Mutating a nanobody against an HTH luxR-type domain-containing protein

The target is an HTH luxR-type domain-containing protein from the Terrabacteria group.

Target sequence: MILVTDPDHGLTLREQQILYYIAGGLSNKEIAGRLTLSEQTVKAHLSHMTAKSGRANRAALVTYGFETGILRRC

Starting nanobody (both chains are numbered sequentially): EVQLVESGGGLVQAGGSLRLSCVASGIISSRSFLAWYRQPPGNERDWVATIFSKRTEYADSVKGRFTVSRDNAKNTLYLQMNSLEPEDTATYYCWDMPRDIWGQGTLVTVSS

Modelled complex:
């Protein structure tokens, strides 16, 4: 099970929520449904997350999450 | 099974205040995303506020008027609503993201 923690990082709460779902394997469409957002809004958040983290793709973002402590295995 | 129960809704005049509560039957953690949503009559459910650890975020329409908080000892999430407007009339729901569970809602009616 993956848990989200609150280390000092540059992601917004919305971006942390998206990262949690990405780590869980959800598509952009599924994430949009869970958060009551449009798929376009989810893509915009992902673009901001890649800019903040320097990670180019979803797998790299998940790795960033574990490296920074935003995500933890339990 | 974890359940969420909202309370504190009612009728209030514009400019007034209400404090909503959401009591969890199980332990809520500072590591859980908890949120308030609302559904105005005849409309879709809209996001209001989220709390995670010590961080909070708000929809633009409620910033400066609403405050979300929690009391972990009581397993309770709060929404303090100030300067209420008729457009805030809605059924308010709390949501536990990791478990994807919702409360049954509490109705807030703001009269002009």
């Amino acid at each position: 099970m993956i848990l989200v923690t609150d280390p000092d990082h540059g992601l917004t709460l919305r971006e942390q929520q998206i990262l949690y779902y990405i780590a869980g394997g959800l598509s952009n469409k599924e994430i949009a449904g869970r958060l009551t957002l449009s798929e376009q809004t989810v893509k915009a958040h992902l673009s901001h997350m890649t800019a903040k983290s320097g990670r180019a793709n979803r797998a790299a973002l998940v790795t960033y999450g574990f490296e920074t402590g935003i995500l933890r295995r339990c | 099974e974890v359940q969420l129960v909202e309370s504190g809704g009612g009728l209030v005049q514009a400019g007034g205040s209400l404090r909503l509560s959401c009591v969890a039957s199980g332990i809520i953690s500072s590591r859980s995303f908890l949120a308030w949503y609302r559904q105005p009559p005849g409309n879709e459910r809209d996001w209001v506020a989220t709390i995670f650890s010590k961080r909070t975020e708000y929809a633009d329409s409620v910033k400066g008027r609403f405050t979300v908080s929690r009391d972990n000892a009581k397993n309770t999430l709060y929404l303090q609503m100030n300067s209420l407007e008729p457009e805030d009339t809605a059924t308010y729901y709390c949501w536990d993201m990791p478990r994807d569970i919702w409360g049954q809602g509490t109705l807030v009616t703001v009269s002009s």

Every structure and effect described here comes from computational prediction, not from measurement.

Problem: The starting nanobody has no reliable pose, so its contacts are unknown. What happens with R55→A in CDR2 and D100→G in CDR3?

Solution: Predicted binding is reduced. Two charged side chains are gone, but the pose stays too uncertain to explain the loss. The starting design remains the parent sequence.

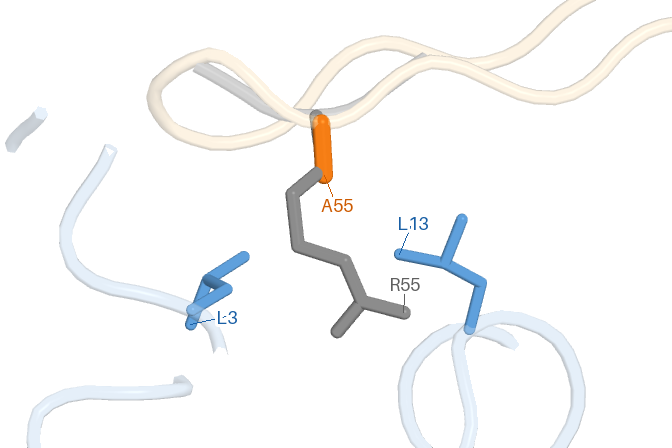
R55→A near target L3 and L13, with the old binder laid onto the new pose, the old side chain gray, the new one orange and target residues blue. Each close-up shows one of several predicted models, with close polar atoms joined by dashes; the text counts only contacts that most of the models share.

Problem: Still without known contacts, how does the nanobody fare with F52→Y and R55→N, both in CDR2?

Solution: The variant underperforms in silico. It adds a hydroxyl and removes a charge, but finds no dependable pose, and neither mutation can be singled out.

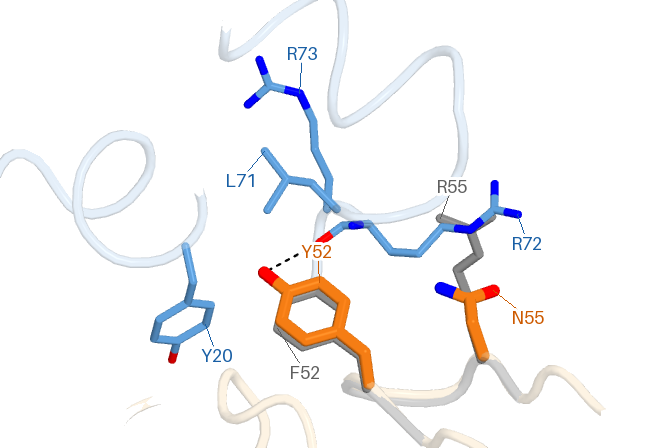
F52→Y and R55→N with target Y20, L71, R72 and R73, the old binder laid onto the new pose.

Problem: P98 in CDR3 likewise has no assignable partner. What does P98→N do?

Solution: Predicted binding is greatly improved, and this variant becomes the parent sequence. A credible pose emerges, although N98 only grazes target Y20. Proline restricts the backbone, so replacing it may let CDR3 settle against the target.

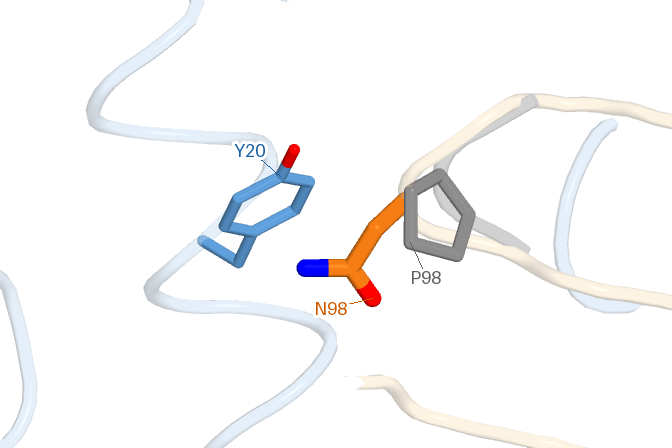
P98→N beside target Y20.

Problem: F33 in CDR1 now rests on target Q16 and Q17, and M97 in CDR3 on Q17, Y20 and Y21 of the same helix. What follows from F33→L with M97→Q?

Solution: The modelled interaction gets much weaker, and the pose becomes unreliable. Losing the aromatic ring, putting a polar amide against the tyrosines, or both could be responsible.

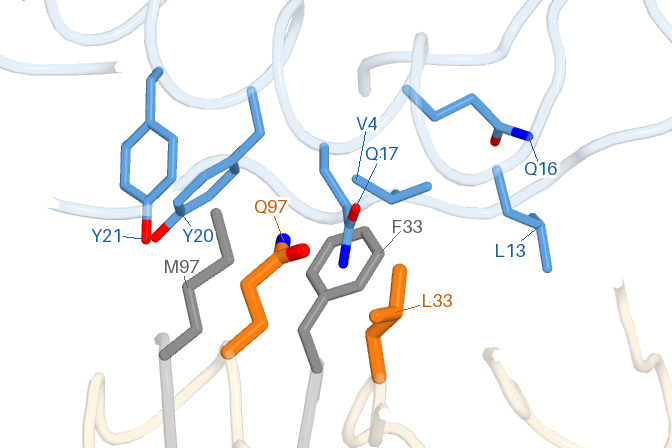
F33→L and M97→Q with target Q16, Q17, Y20 and Y21.

Problem: What if the only mutation is F33→S, replacing the ring that lies against target Q16 and Q17?

Solution: This is predicted to impair binding severely, leaving no trustworthy pose. Position 33 therefore matters by itself, probably because a broad ring covers the glutamine side chains as a small serine cannot.

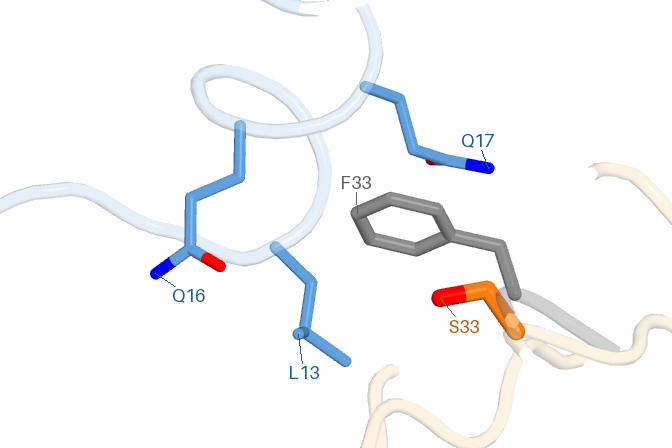
F33→S with target L13, Q16 and Q17, the variant laid onto the earlier pose.

Problem: R31 in CDR1 sits near the like charge of target R72, while F52 contacts target L13. How does R31→Y with F52→S compare with the parent sequence?

Solution: The pair is strongly disfavored by the calculation. Y31 meets target T5, S52 hydrogen-bonds to target D6 and touches L13, and binder F33 and K54 gain contacts. These additions do not explain the loss.

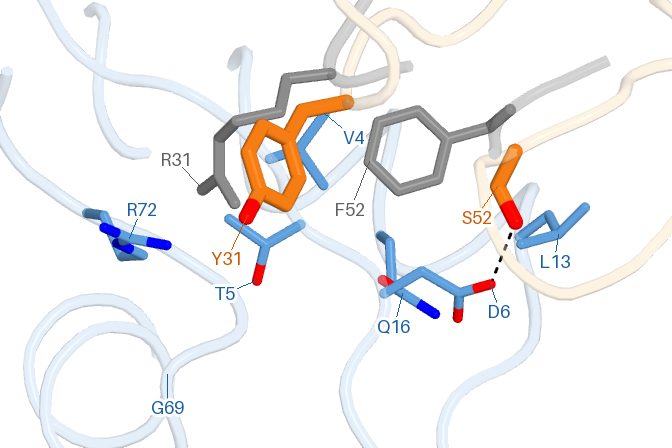
R31→Y and F52→S among target T5, D6, L13 and R72.

Problem: R55 hydrogen-bonds to the backbone of target L11 and leans on L13. What is the effect of R55→I?

Solution: Predicted binding is sharply reduced. Isoleucine keeps the contact with target L13, but its side chain cannot donate a hydrogen bond. That loss likely outweighs the new bonds from binder R31 to the backbone of target G69 and I70.

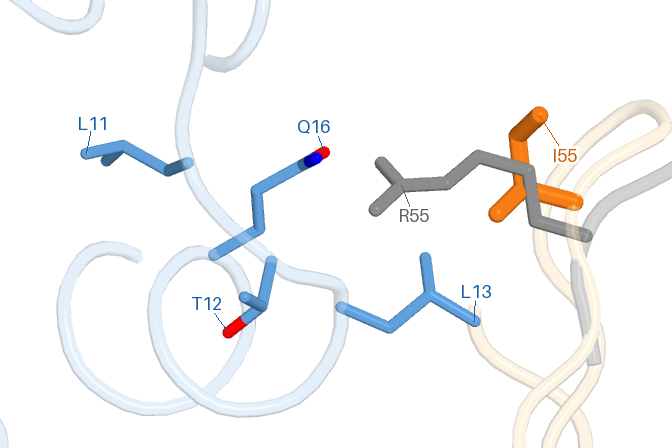
R55→I near target L11, T12, L13 and Q16.

Problem: With R31 still close to target R72, what does R31→Y do alone?

Solution: Predicted binding is essentially unchanged, and the parent sequence stays. The like-charge pairing disappears and Y31 touches target T5. Binder T50 and R55 gain contacts, while E57 loses its bond to the backbone of target R14, so the effects may cancel. This points to F52→S as the harmful addition in the earlier pair.

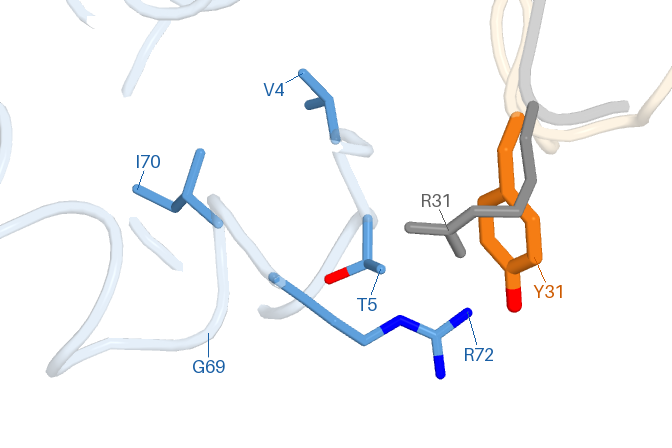
R31→Y with target V4, T5 and R72.

Problem: F33 lies on target Q16 and Q17, whereas R99 in CDR3 has no consistent partner. What comes of F33→M with R99→L?

Solution: The modelled interaction gets weaker. M33 keeps target Q17 but loses Q16, L99 finds no lasting contact, and binder T50 reaches target L13. Methionine may cover the helix less well than a ring, though R99→L could contribute.

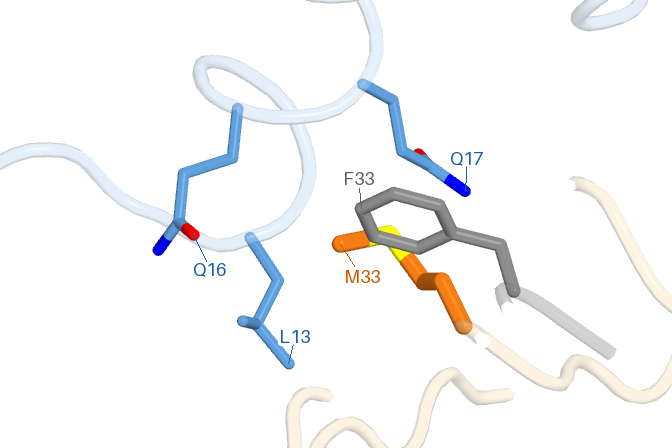
F33→M beside target L13, Q16 and Q17.

Problem: M97 nestles against target Q17, Y20 and Y21. How does M97→F fare?

Solution: It underperforms in silico. F97 touches the same residues and binder F33 adds target L13, so the contacts offer no clear cause. Flexible methionine may fit against the tyrosines better than a rigid ring.

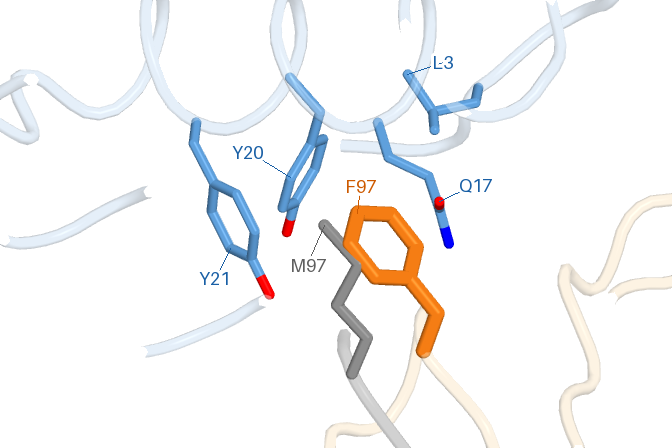
M97→F with target Q17, Y20 and Y21.

Problem: F33 covers target Q16 and Q17, and T56 in CDR2 just brushes target L13. What happens with F33→I and T56→R?

Solution: Predicted binding is greatly reduced, and no dependable pose remains. Branched isoleucine may be a poor substitute for the ring, as other results at 33 suggest, but the bulky arginine could also interfere.

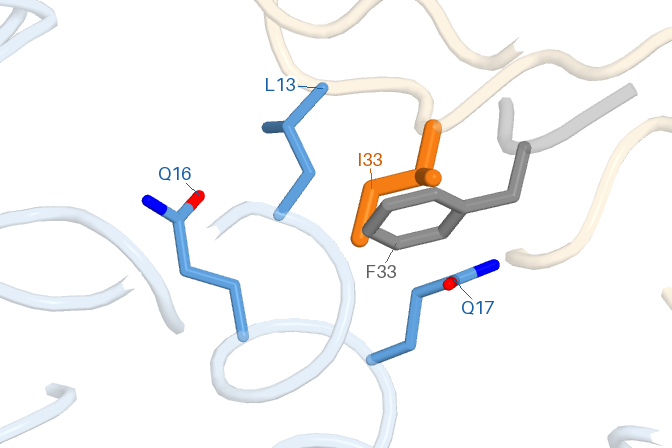
F33→I near target L13, Q16 and Q17.

Problem: E57 in CDR2 hydrogen-bonds to the backbone of target L13 and R14 and rests against L13. What does E57→F do?

Solution: The calculation strongly disfavors it, and the pose becomes uncertain. These target residues lie at the start of a helix, where exposed backbone NH groups suit a carboxylate. Phenylalanine cannot accept those bonds, which probably removes an anchor.

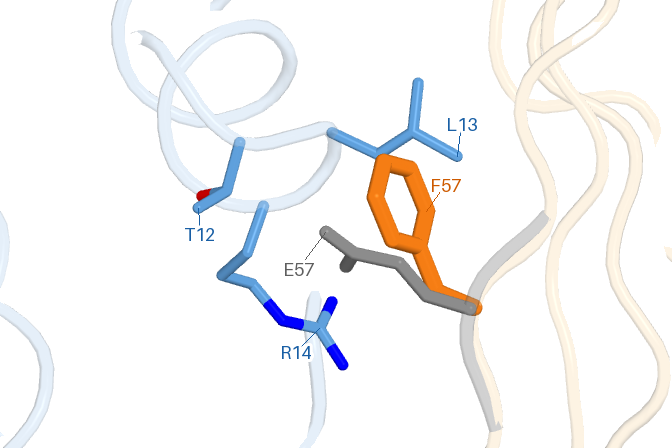
E57→F with target T12, L13 and R14, the variant laid onto the earlier pose.

Problem: The ring of F52 sits on target L13. What is the result of F52→I?

Solution: The modelled interaction gets much weaker. Yet I52 touches target V4 and L13, and binder D100 gains a salt bridge to target R34. The contacts leave the loss unexplained, but hydrophobic character alone appears insufficient here.

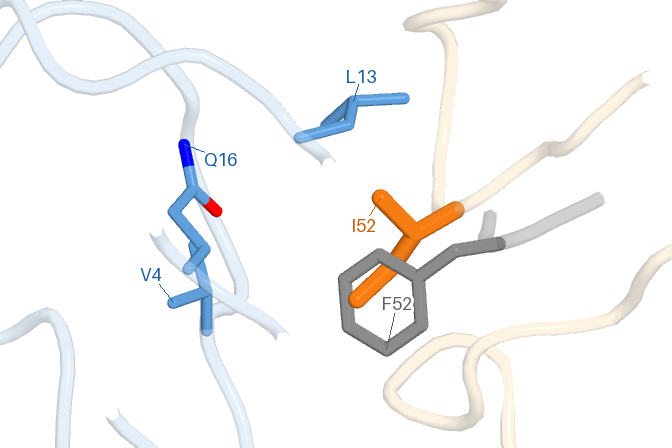
F52→I among target V4, L13 and Q16.

Problem: R31 neighbors target R72, and T56 makes only glancing contact with target L13. How does R31→Y fare together with T56→G?

Solution: Predicted binding is improved, and both mutations enter the parent sequence. Y31 lies on target T5, while G56 still hardly reaches L13. Since R31→Y alone is neutral, glycine makes the difference in this setting, perhaps by letting CDR2 bend in a way threonine resists.

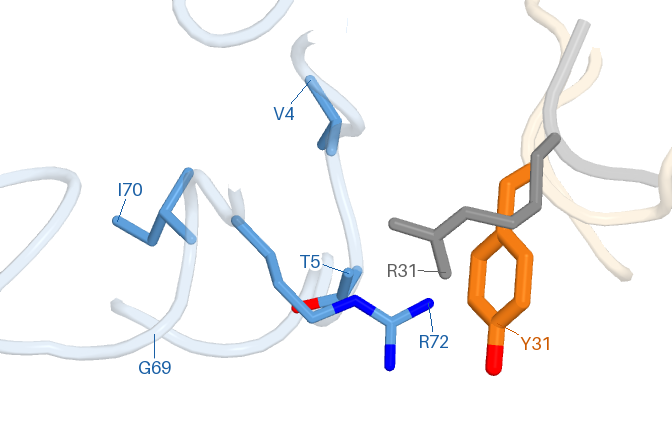
R31→Y near target V4, T5 and R72.

Problem: In this parent sequence, F52 contacts target V4, P7 and L13. What does F52→S do here?

Solution: The variant outperforms in silico and becomes the parent sequence. S52 hydrogen-bonds to target D6 and touches both D6 and L13. Binder K54 gains a bond to the D6 backbone, and binder F33 reaches target L13. The strongly disfavored pair of R31→Y and F52→S differs from this variant only in keeping T56. Serine's benefit thus seems to depend on G56, possibly because a more flexible loop approaches D6 with less strain.

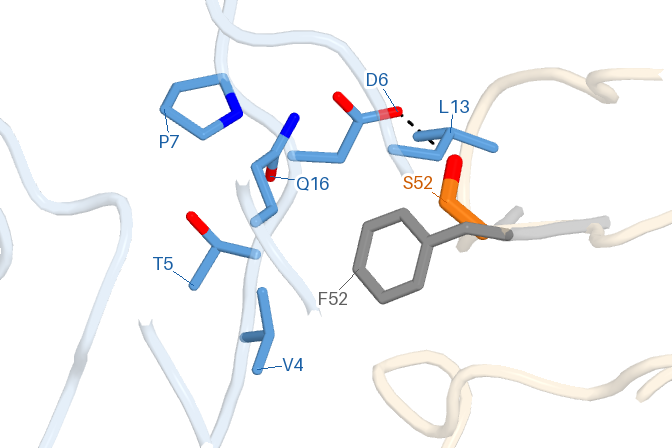
F52→S with target V4, D6, P7 and L13.

Problem: Y31 now spans target L3 and T5. What follows from Y31→H?

Solution: The mutation is predicted to impair binding. H31 keeps target T5 but loses L3, and binder R55 loses its packing against target D6. Binder W47 gains contact with target R14, and K54 a salt bridge to target D8, without compensating. The smaller, more polar ring probably suits the leucine less well.

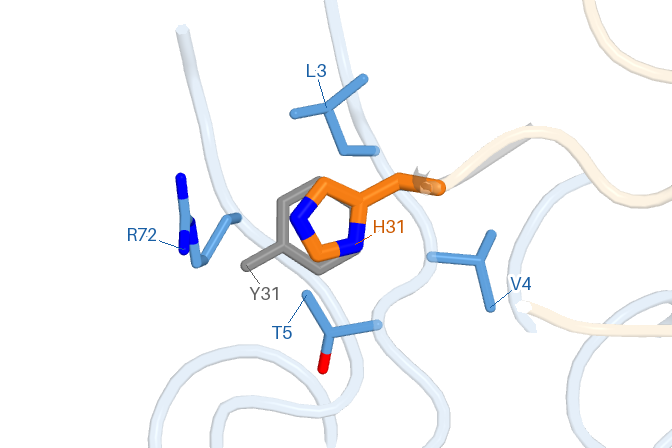
Y31→H beside target L3, V4, T5 and R72.

Problem: Y31 rests on target L3 and T5, while E57 touches target T12 and L13 and bonds to the backbone of L13 and R14. What happens with Y31→G and E57→G?

Solution: The variant underperforms by a wide margin in silico and has no reliable pose. Glycine supplies neither a ring nor a carboxylate. Earlier single mutations suggest both losses could matter, but their shares cannot be separated.

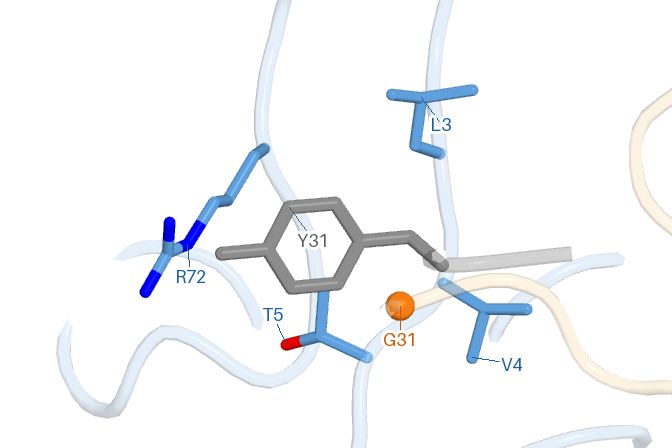
Y31→G with target L3, V4, T5 and R72.

Problem: N98 only skims target I2 and Y20. What is the effect of N98→M?

Solution: Predicted binding is about the same, so N98 stays. Methionine reaches target M1 and L3, but packing against a possibly mobile chain end may be worth little. This fits the idea that removing proline matters more than having asparagine.

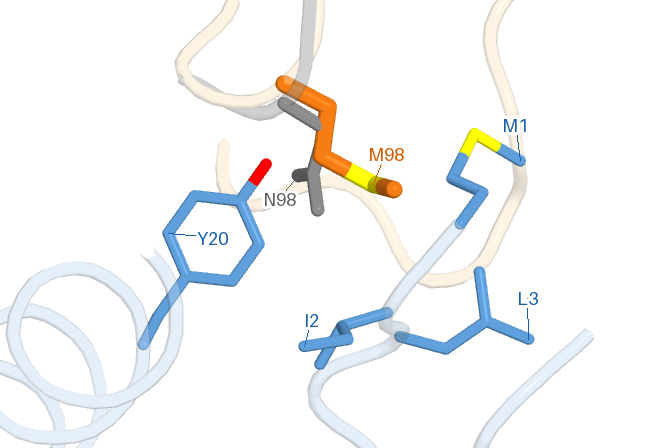
N98→M among target M1, I2, L3 and Y20.

Problem: S52 bonds to target D6 and contacts L13, which binder G56 scarcely reaches. What comes of S52→G with G56→N?

Solution: The modelled interaction gets far weaker, and the pose is no longer dependable. Losing the serine hydroxyl, restricting the loop at 56, or both may be the cause.

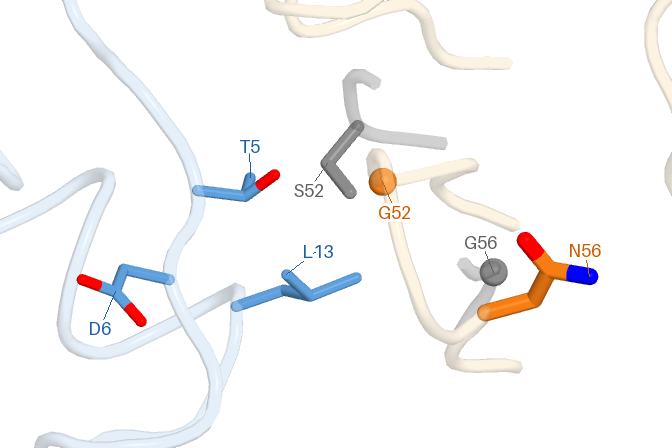
S52→G and G56→N near target T5, D6 and L13.

The best design carries R31→Y, F52→S, T56→G and P98→N. Its interface is modelled with confidence, and its predicted binding is greatly improved over the start.

Final sequence: EVQLVESGGGLVQAGGSLRLSCVASGIISSYSFLAWYRQPPGNERDWVATISSKRGEYADSVKGRFTVSRDNAKNTLYLQMNSLEPEDTATYYCWDMNRDIWGQGTLVTVSS

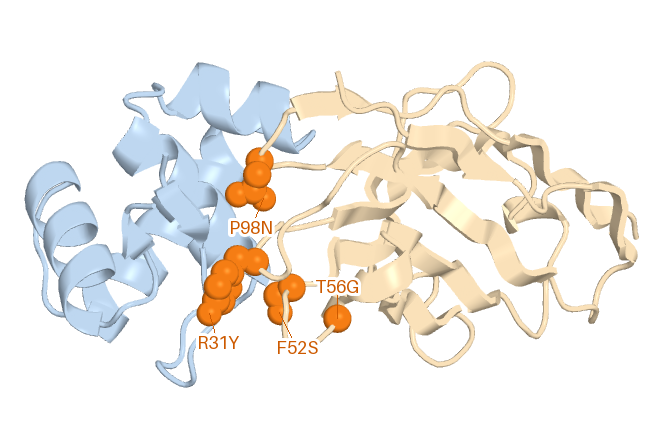
The final complex, with the target pale blue, the binder pale orange and the side chains that differ from the start as orange spheres.

The predictions favor a binder that covers the target helix from L13 to Y21 with well-fitted nonpolar side chains: an aromatic F33 over L13, Q16 and Q17, and a flexible M97 against Q17, Y20 and Y21. Nearby, tyrosine at 31 covers target L3 and T5 better than histidine. Binder Y37 and W95 meet target L35, and D100 pairs with target R34, though no variant isolates their contributions.

Along the target's loop and the start of that helix, the predictions favor polar partners from CDR2. S52 bonds to target D6, R55 forms a salt bridge with D6 and bonds to the L11 backbone, and E57 holds the backbone of target L13 and R14. Loop freedom appears to matter too, with glycine at 56 and a residue such as asparagine or methionine at 98. The calculations argue against proline at 98, serine at 52 alongside threonine at 56, losing the ring at 33, phenylalanine at 97, and hydrophobic replacements for R55 or E57.